# Substitutions in a minibinder against 3,4-dihydroxy-2-butanone 4-phosphate synthase

The target was 3,4-dihydroxy-2-butanone 4-phosphate synthase, a riboflavin biosynthesis enzyme, from a Thermoplasmatota archaeon. Its site comprised helices and loops that mixed charged, polar and hydrophobic side chains. The 72-residue binder met it with two helices.

Target sequence: MYEEFESIIERLEDGDFVMVYDADEREDEVDLVTPSEKITPQKIRTLRRDAGGLICVTVPPETWKKLKMPYLSDLLEECADEHSLLLEMKADDIPYDERSTFSLTVNHRDTFTGITDIDRSLTIQRFAKLGSEIDEHSTEEAQKMFGDEFRSPGHVFLLNATEGLVSEREGHTELTTALLKLTELYPSMTICEMLSDQGDSLDEEQAKEYGKENDIPIIEGKKIKEELKDKDV

Starting binder sequence: NKEIIEYLKQIRKELDEIAFDNYWKKWDVYKKFKDDEAGKKIQKIFYKNFRIYNDLAFEIDELIKAVYKADQ

The two are predicted to dock like this:
């Protein structure tokens, strides 16, 4: 069942899972989320087994702006002159959103296949560690640091959180990044869509049942927005 | 039992910390001594330690899930 907001923050500080429900206004979708800084192989396994969606990692605006890390859609648009297929495939008809937050996909260079629970945990942990250190460096230094450790493409999907976060966009990327800004953690969330055994999105009632069975709280996007209303995030 | 589950969660957290402390030491050795034969042996030791503690953390994770479901 729903917990107090402060308890949600405490669970995130401890590296525990939370479910974030984006009610009927956007995707009508539940994401299982945990701080990237606290990721472990067992947590990746939980995302893989119990959520089943795409494992993505949010990138706070300070990080992707420092690195000049692009939105994937912008890269595809820039390459369209040389790759005419991209002109035909422009994503201008997304039913619930104006633009996806997808950026690059990455693997840490020390991973083997990049896809295993261990390998994705390594990539995500190291991403969060470098991200937390990047403000001390110039863009050029930060880019070299990132390139020394990561290669692209990879098996971890990065999502650029919109600048202004929930004030500008109210998707799971922005909601979960904003939640972590209320913690002492680097504000990158590892998120995964929850799917049902019937091949559809997990609904709110099913998510509440999962949470009861696994001691994982659920919070609505509306509640997150309300709690952030008077805070500087 | 909530008290037992919280104790096991703390144990899992400690095992993961040890595992990844060893893994990042392996990475540091690689960065500093990647072409050195002693460096390669040191990397293998740290990776072996990582695997030991990671495997234990997975065992505790399974136990937490089993205990929690049995209490329902």
């Amino acid at each position: 069942m729903y917990e107090e907001f402060e308890s949600i923050i405490e669970r995130l500080e401890d590296g525990d899972f939370v479910m974030v429900y984006d009610a009927d206004e956007r995707e009508d979708e539940v994401d299982l989320v945990t701080p990237s800084e606290k990721i472990t192989p067992q947590k990746i396994r939980t995302l893989r087994r119990d959520a089943g969606g795409l494992i993505c990692v949010t990138v706070p605006p300070e990080t992707w702006k420092k690195l000049k890390m692009p939105y994937l859609s912008d890269l595809l648009e820039e390459c369209a002159d040389e790759h005419s297929l991209l002109l035909e495939m422009k994503a201008d008809d997304i039913p619930y959103d104006e633009r996806s937050t997808f950026s690059l996909t990455v693997n840490h260079r020390d991973t083997f296949t990049g896809i295993t629970d261990i390998d994705r945990s390594l990539t995500i942990q190291r991403f969060a560690k470098l991200g937390s250190e990047i403000d001390e460096h110039s863009t050029e230094e930060a880019q070299k640091m990132f390139g020394d450790e990561f290669r692209s493409p990879g098996h971890v999907f990065l999502l650029n959180a919109t600048e202004g976060l929930v004030s500008e966009r109210e998707g799971h990327t922005e909601l979960t990044t904003a939640l972590l800004k209320l913690t002492e953690l680097y504000p990158s969330m590892t998120i995964c869509e929850m799917l049902s055994d019937q091949g559809d999105s997990l609904d709110e009632e099913q998510a509440k049942e999962y949470g009861k069975e696994n001691d994982i709280p659920i919070i609505e996007g509306k509640k997150i927005k309300e709690e952030l209303k008077d805070k500087d995030v | 039992n909530k008290e037992i589950i919280e104790y096991l969660k703390q144990i899992r957290k400690e095992l993961d910390e040890i595992a990844f402390d060893n893994y990042w030491k392996k990475w540091d050795v690689y960065k500093k001594f990647k072409d050195d034969e002693a460096g390669k042996k040191i990397q293998k030791i740290f990776y072996k330690n990582f695997r030991i503690y990671n495997d234990l953390a997975f065992e505790i994770d399974e136990l937490i899930k089993a205990v929690y479901k049995a209490d329902q």

All structures and effects reported here were computed predictions, unverified by measurement. Each mutant was built on and compared with the reference, the best design up to that point. Substituted residues belonged to the binder, and their contact partners to the target.

## p.Asp16His + p.Tyr23His + p.Glu62Ser

In the first helix, Asp16 rested on Thr40, while Tyr23 touched Leu122 and hydrogen-bonded to Asp110. Glu62, in the second helix, formed salt bridges with Arg45 and Arg49. The mutant looked like a large step backward in predicted binding. It had no reliable placement on the target. Removing the acid may have contributed, but its effect was not isolated.

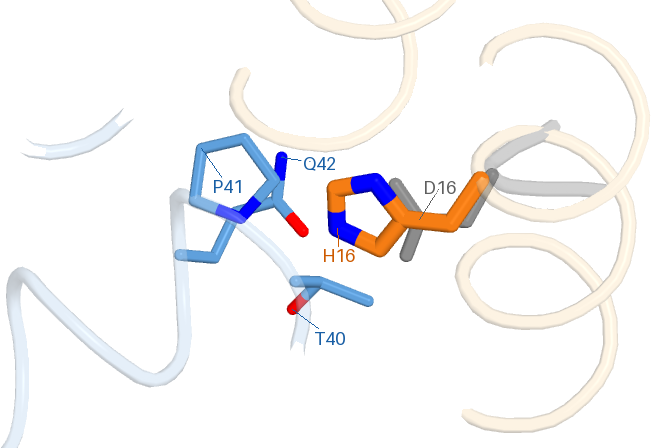
Binder p.Asp16His, overlaid on the earlier pose near Thr40, Pro41 and Gln42, with the old side chain gray, the new one orange and target residues blue. Dashes in these pictures mark polar contacts in a single prediction; only those that persist from model to model count as bonds in the text.

## p.Trp24Gln + p.Phe58Thr + p.Asp61Tyr

Trp24 lay against Leu122 and Arg126 and hydrogen-bonded to Gln125. On the second helix, Phe58 covered Pro41, Gln42 and Arg45, while Asp61 touched Gln42 and paired with Arg45. With these substitutions, the modelled complex weakened greatly. No dependable pose emerged, plausibly because two large aromatic surfaces were removed together.

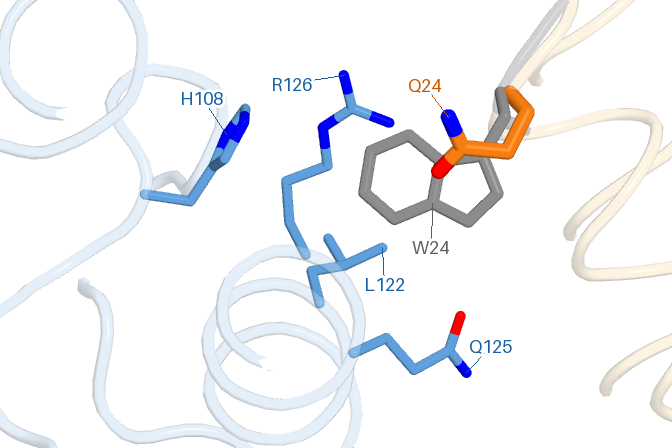
Binder p.Trp24Gln, overlaid on the earlier pose near target Leu122, Gln125 and Arg126.

## p.Tyr68Thr

Tyr68, late in the second helix, contacted Asn214 and Asp215. Relative to the reference, threonine left the predicted association about the same and was not retained. It touched only Asn214, and binder Lys65 no longer lay near the like-charged Arg49. The ring thus appeared dispensable in this background.

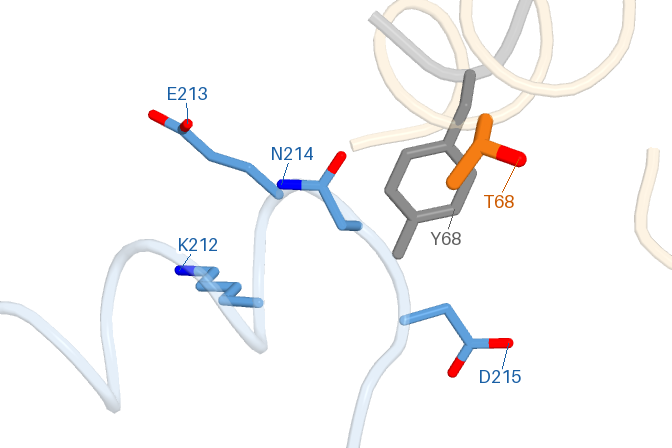
Binder p.Tyr68Thr near target Asn214 and Asp215.

## p.Glu62Leu

Glu62 bridged Arg45 and Arg49. Leucine here was expected to lower affinity sharply. The binder could not be placed with confidence, suggesting that this basic patch needed a countercharge that a hydrocarbon side chain could not supply.

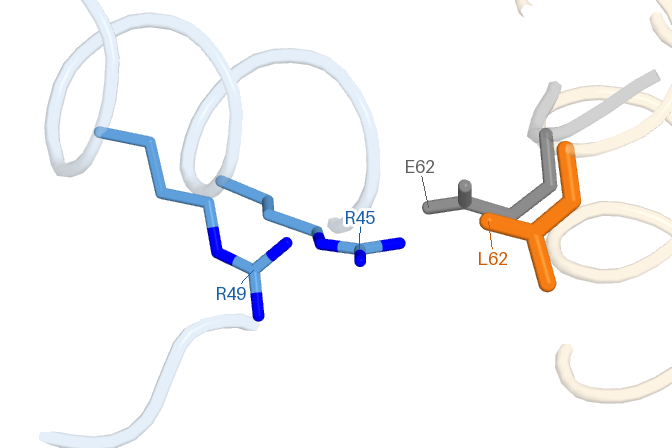
Binder p.Glu62Leu near target Arg45 and Arg49.

## p.Arg51Lys + p.Ala57Gln + p.Asp61Ile

In the second helix, Arg51 grazed Ile118, Ala57 grazed Gln42, and Asp61 paired with Arg45. This combination was flagged for a large predicted affinity loss. Its pose was uncertain. Crowding at position 57 or a nonpolar branch at 61 could have been responsible.

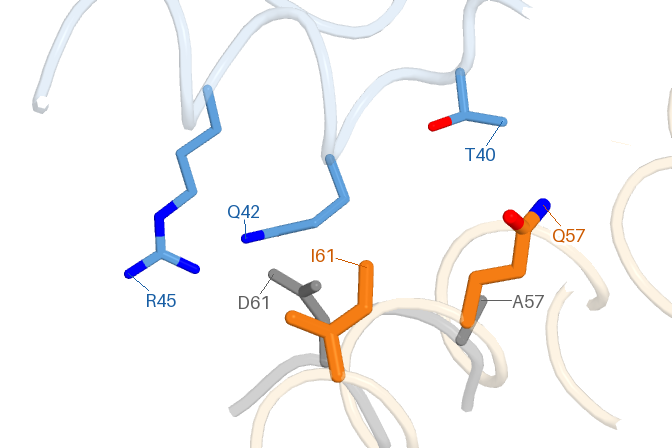
Binder p.Asp61Ile and p.Ala57Gln near target Thr40, Gln42 and Arg45.

## p.Glu6Met + p.Phe20Met + p.Phe58Val

Glu6 had no consistent partner. Phe20, in the first helix, sat against Pro41, Leu122 and Gln125, and Phe58 shared Pro41. Computed target engagement fell far below that of the reference. No credible pose remained, perhaps because neither methionine nor valine reproduced the broad rings around the proline.

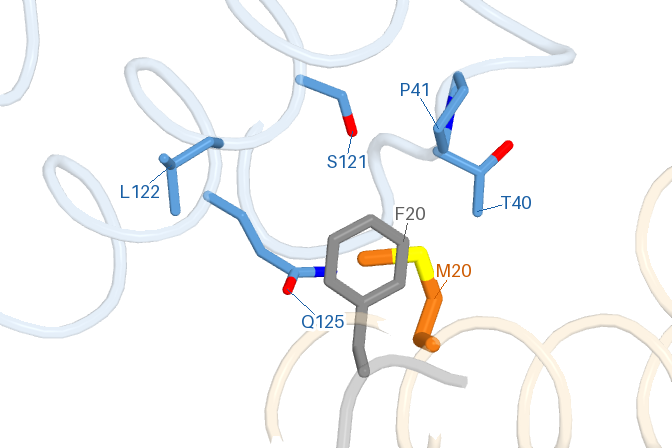
Binder p.Phe20Met near target Pro41, Leu122 and Gln125.

## p.Asp16Gln

Asp16 rested on Thr40. The glutamine mutant looked like a step backward in predicted binding. Its placement was unreliable, so contacts offered no explanation, although the longer side chain may have fitted poorly.

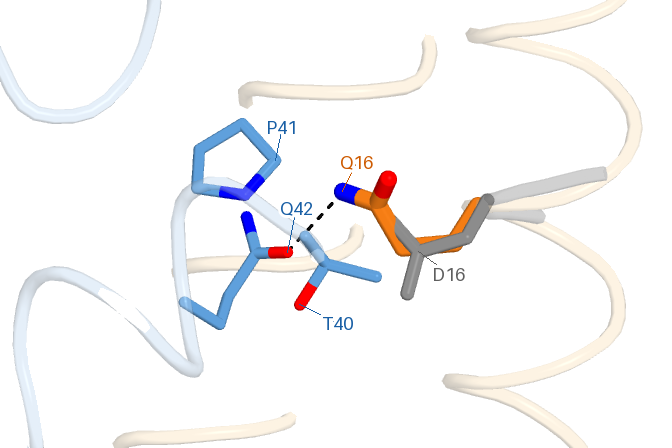
Binder p.Asp16Gln near target Thr40, Pro41 and Gln42.

## p.Trp27Asn + p.Glu62Gln + p.Gln72Lys

Trp27, in the first helix, contacted His108, Asp110 and Glu149, and Glu62 paired with both arginines. Terminal Gln72 hydrogen-bonded to the backbone of Lys212 and Glu213. Owing to these substitutions, the predicted complex weakened greatly. It lacked a well-supported pose, and losing either the indole or the acid could have contributed.

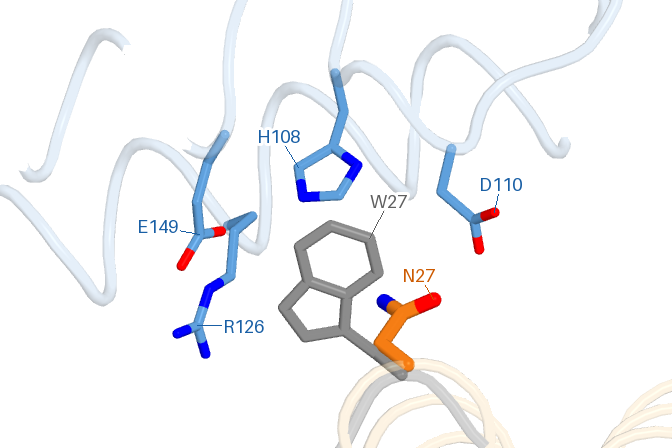
Binder p.Trp27Asn, overlaid on the earlier pose near target His108, Asp110 and Glu149.

## p.Asp16Asn + p.Tyr23Met + p.Tyr68Phe

Asp16 touched Thr40, Tyr23 engaged Asp110 and Leu122, and Tyr68 met Asn214 and Asp215. Relative to the reference, these substitutions greatly strengthened the predicted association, and all were carried forward. Asn16 added a hydrogen bond to Gln42, Met23 kept only Leu122, and Phe68 also reached Glu213. Binder Trp27 gained contact with Arg109. Better packing may have outweighed the lost Asp110 hydrogen bond, but no single substitution could be credited.

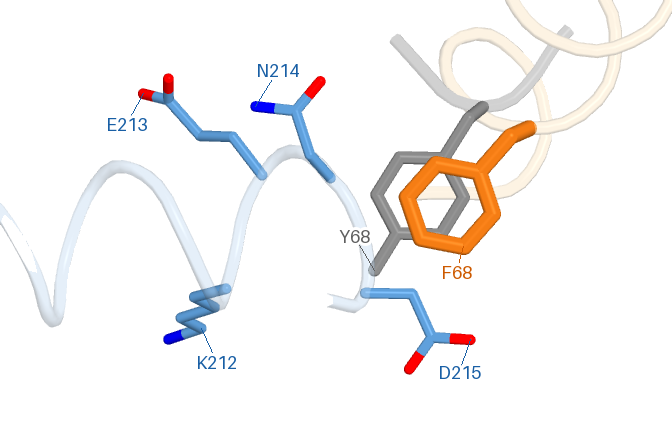
Binder p.Tyr68Phe near target Glu213, Asn214 and Asp215.

## p.Phe20Leu + p.Phe50Tyr + p.Glu62Lys

Phe20 contacted Pro41, Leu122 and Gln125. In the second helix, Phe50 lay on Ile118, and Glu62 now paired with Arg45 alone. The substitutions were expected to lower affinity severely. No convincing pose resulted. Lysine probably repelled Arg45, though altered packing at the other positions may also have mattered.

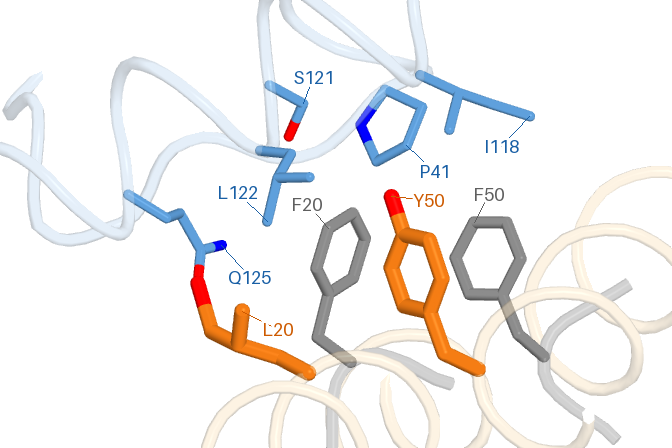
Binder p.Phe20Leu and p.Phe50Tyr near target Pro41, Ile118 and Leu122.

## p.Phe20Leu + p.Arg51Leu + p.Lys65Arg

Phe20 spanned Pro41, Leu122 and Gln125, Arg51 brushed Ile118, and Lys65, in the second helix, lay near the like-charged Arg45. The mutant was flagged for a predicted affinity loss. Leu20 retained only Gln125, and Leu51 had no stable partner. Arg65 hydrogen-bonded to Thr46 but approached Arg49. Reduced hydrophobic coverage and continued repulsion were both plausible causes.

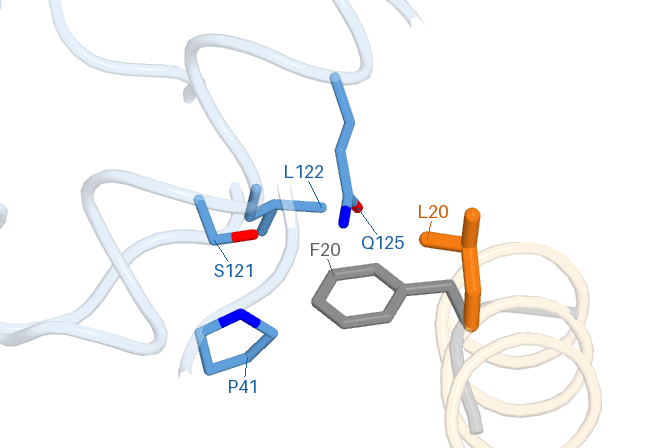
Binder p.Phe20Leu near target Pro41, Leu122 and Gln125.

## p.Glu62Asp

Glu62 formed a salt bridge with Arg45. With aspartate, computed target engagement improved, and this mutant became the reference. The bridge persisted, and binder Lys65 gained a hydrogen bond to Thr46. The shorter acid may have supplied the same charge with less flexibility and a better local fit.

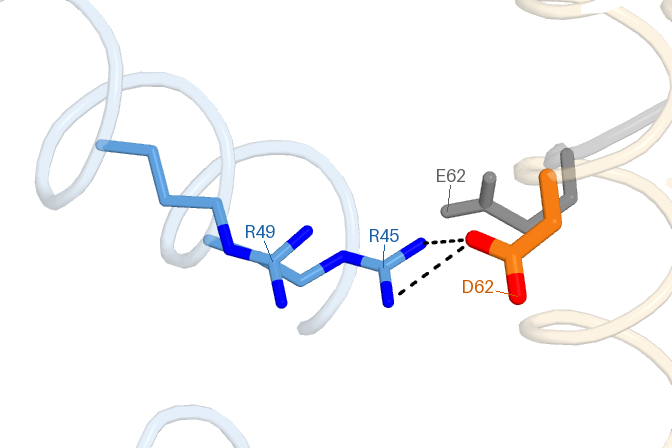
Binder p.Glu62Asp near target Arg45 and Arg49.

## p.Ala57Glu + p.Phe58Ala + p.Gln72Arg

Ala57 lightly touched Gln42, Phe58 covered Pro41, Gln42 and Arg45, and Gln72 hydrogen-bonded to the Glu213 backbone. The mutant looked like a major setback in predicted binding. Its position was unresolved. As in earlier combinations that replaced Phe58, loss of the ring was a likely but unisolated cause.

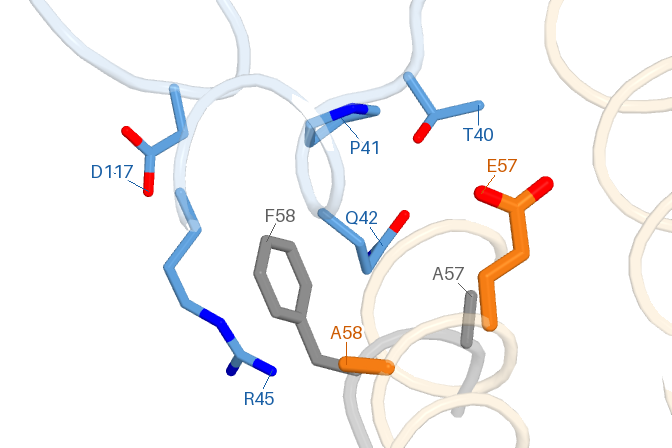
Binder p.Phe58Ala and p.Ala57Glu near target Pro41, Gln42 and Arg45.

## p.Asn16Asp + p.Asp62Glu + p.Phe68Tyr

Asn16 engaged Thr40 and Gln42, Asp62 paired with Arg45, and Phe68 lay along Glu213, Asn214 and Asp215. Owing to these reversions, the modelled complex weakened greatly. Those contacts nevertheless survived, and Tyr68 added backbone hydrogen bonds to Lys212 and Asp215. Binder Lys65 lost its bond to Thr46 and approached Arg49. This fitted the preference for Asp62, but the contacts did not explain the size of the decline.

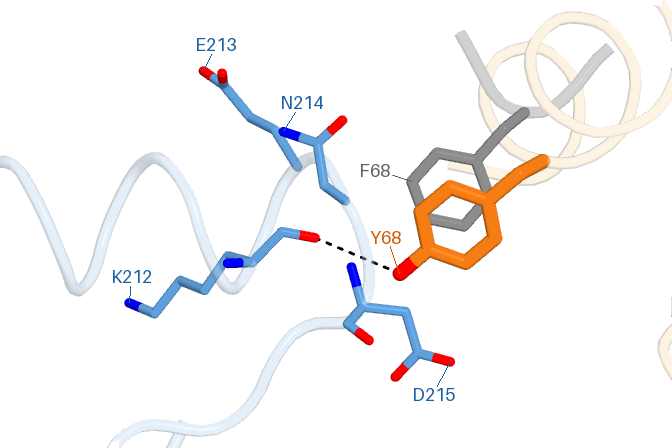
Binder p.Phe68Tyr near target Lys212, Glu213, Asn214 and Asp215.

## p.Asp62Tyr

Asp62 was salt-bridged to Arg45. Relative to the reference, tyrosine greatly weakened the predicted association. It lay against Arg45 and hydrogen-bonded to it, while binder Asn54 lost Ile118 and binder Lys65 lost Thr46. A neutral hydrogen bond apparently could not replace the charge pair.

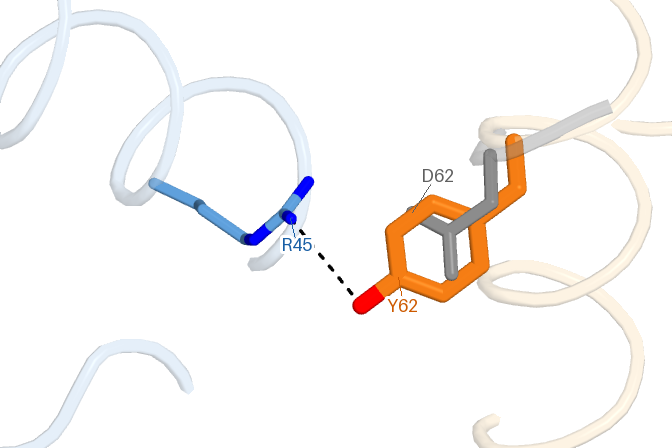
Binder p.Asp62Tyr beside target Arg45.

## p.Phe20His + p.Ala57Val + p.Phe68Tyr

Phe20 contacted Pro41, Leu122 and Gln125, Ala57 skimmed Gln42, and Phe68 lay along Glu213 to Asp215. These substitutions were expected to lower affinity sharply. No trustworthy pose was obtained. Polar histidine may have suited the proline and leucine poorly, although the other changes could have contributed.

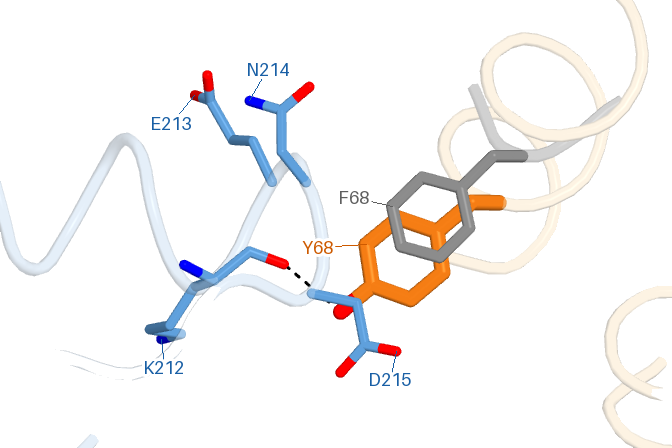
Binder p.Phe68Tyr near target Lys212 through Asp215.

## p.Arg12Asn + p.Gln43Arg + p.Asp61Tyr

Arg12, in the first helix, grazed Gln42. Gln43, in the second, had no regular partner, while Asp61 touched Gln42 and paired with Arg45. The mutant was flagged for a predicted affinity gain and became the reference. Asn12 hydrogen-bonded to Gln42, and Arg43 made no lasting contact. Tyr61 kept Gln42 and exchanged the salt bridge for a hydrogen bond to Thr46.

Binder Lys9 gained a salt bridge with target Asp16, though binder Lys13 approached target Lys38. Binder Lys65 moved away from Arg45 and Thr46, and binder Gln72 lost its Glu213 backbone bond. The new polar contacts may together have outweighed these costs. The earlier decline involving Tyr61 therefore perhaps reflected the accompanying loss of Trp24 and Phe58.

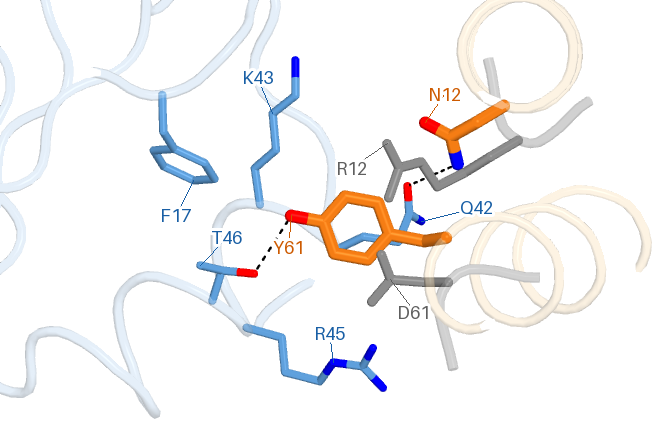
Binder p.Asp61Tyr and p.Arg12Asn near target Gln42, Arg45 and Thr46.

## Resulting design and target preferences

The best design carried p.Arg12Asn + p.Asp16Asn + p.Tyr23Met + p.Gln43Arg + p.Asp61Tyr + p.Glu62Asp + p.Tyr68Phe. It had a confidently modelled interface and was predicted to bind far better than the starting design.

Final binder sequence: NKEIIEYLKQINKELNEIAFDNMWKKWDVYKKFKDDEAGKKIRKIFYKNFRIYNDLAFEIYDLIKAVFKADQ

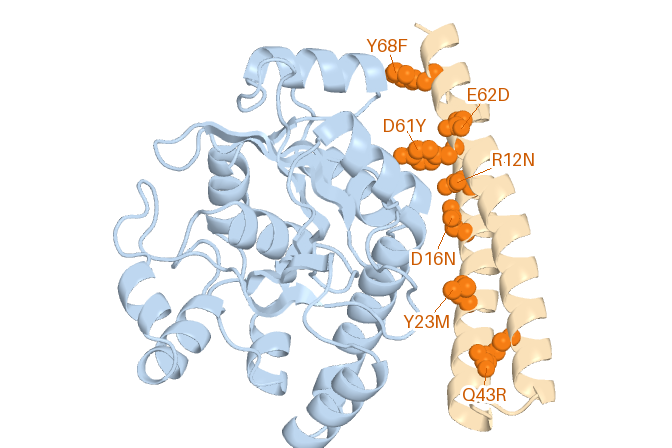
The whole final complex, with the target pale blue, the binder pale orange and side chains differing from the start as orange spheres.

The predictions favored large aromatic binder residues: Phe20 and Phe58 around target Pro41, Trp24 on Leu122 and Arg126, Trp27 on the His108 to Asp110 loop, and Phe50 on Ile118. Every mutant replacing one fared worse, although always alongside other substitutions.

The clearest predicted preference was for an acid at binder position 62, ideally aspartate, facing target Arg45. Around this core, the favored combinations placed Asn12 and Asn16 beside target Gln42, Met23 on Leu122, Tyr61 toward Thr46 and Phe68 along Glu213 to Asp215. The predictions argued against neutral or basic residues at binder position 62, glutamine at 16 and smaller replacements for the core rings, and, less certainly, against enlarging Ala57.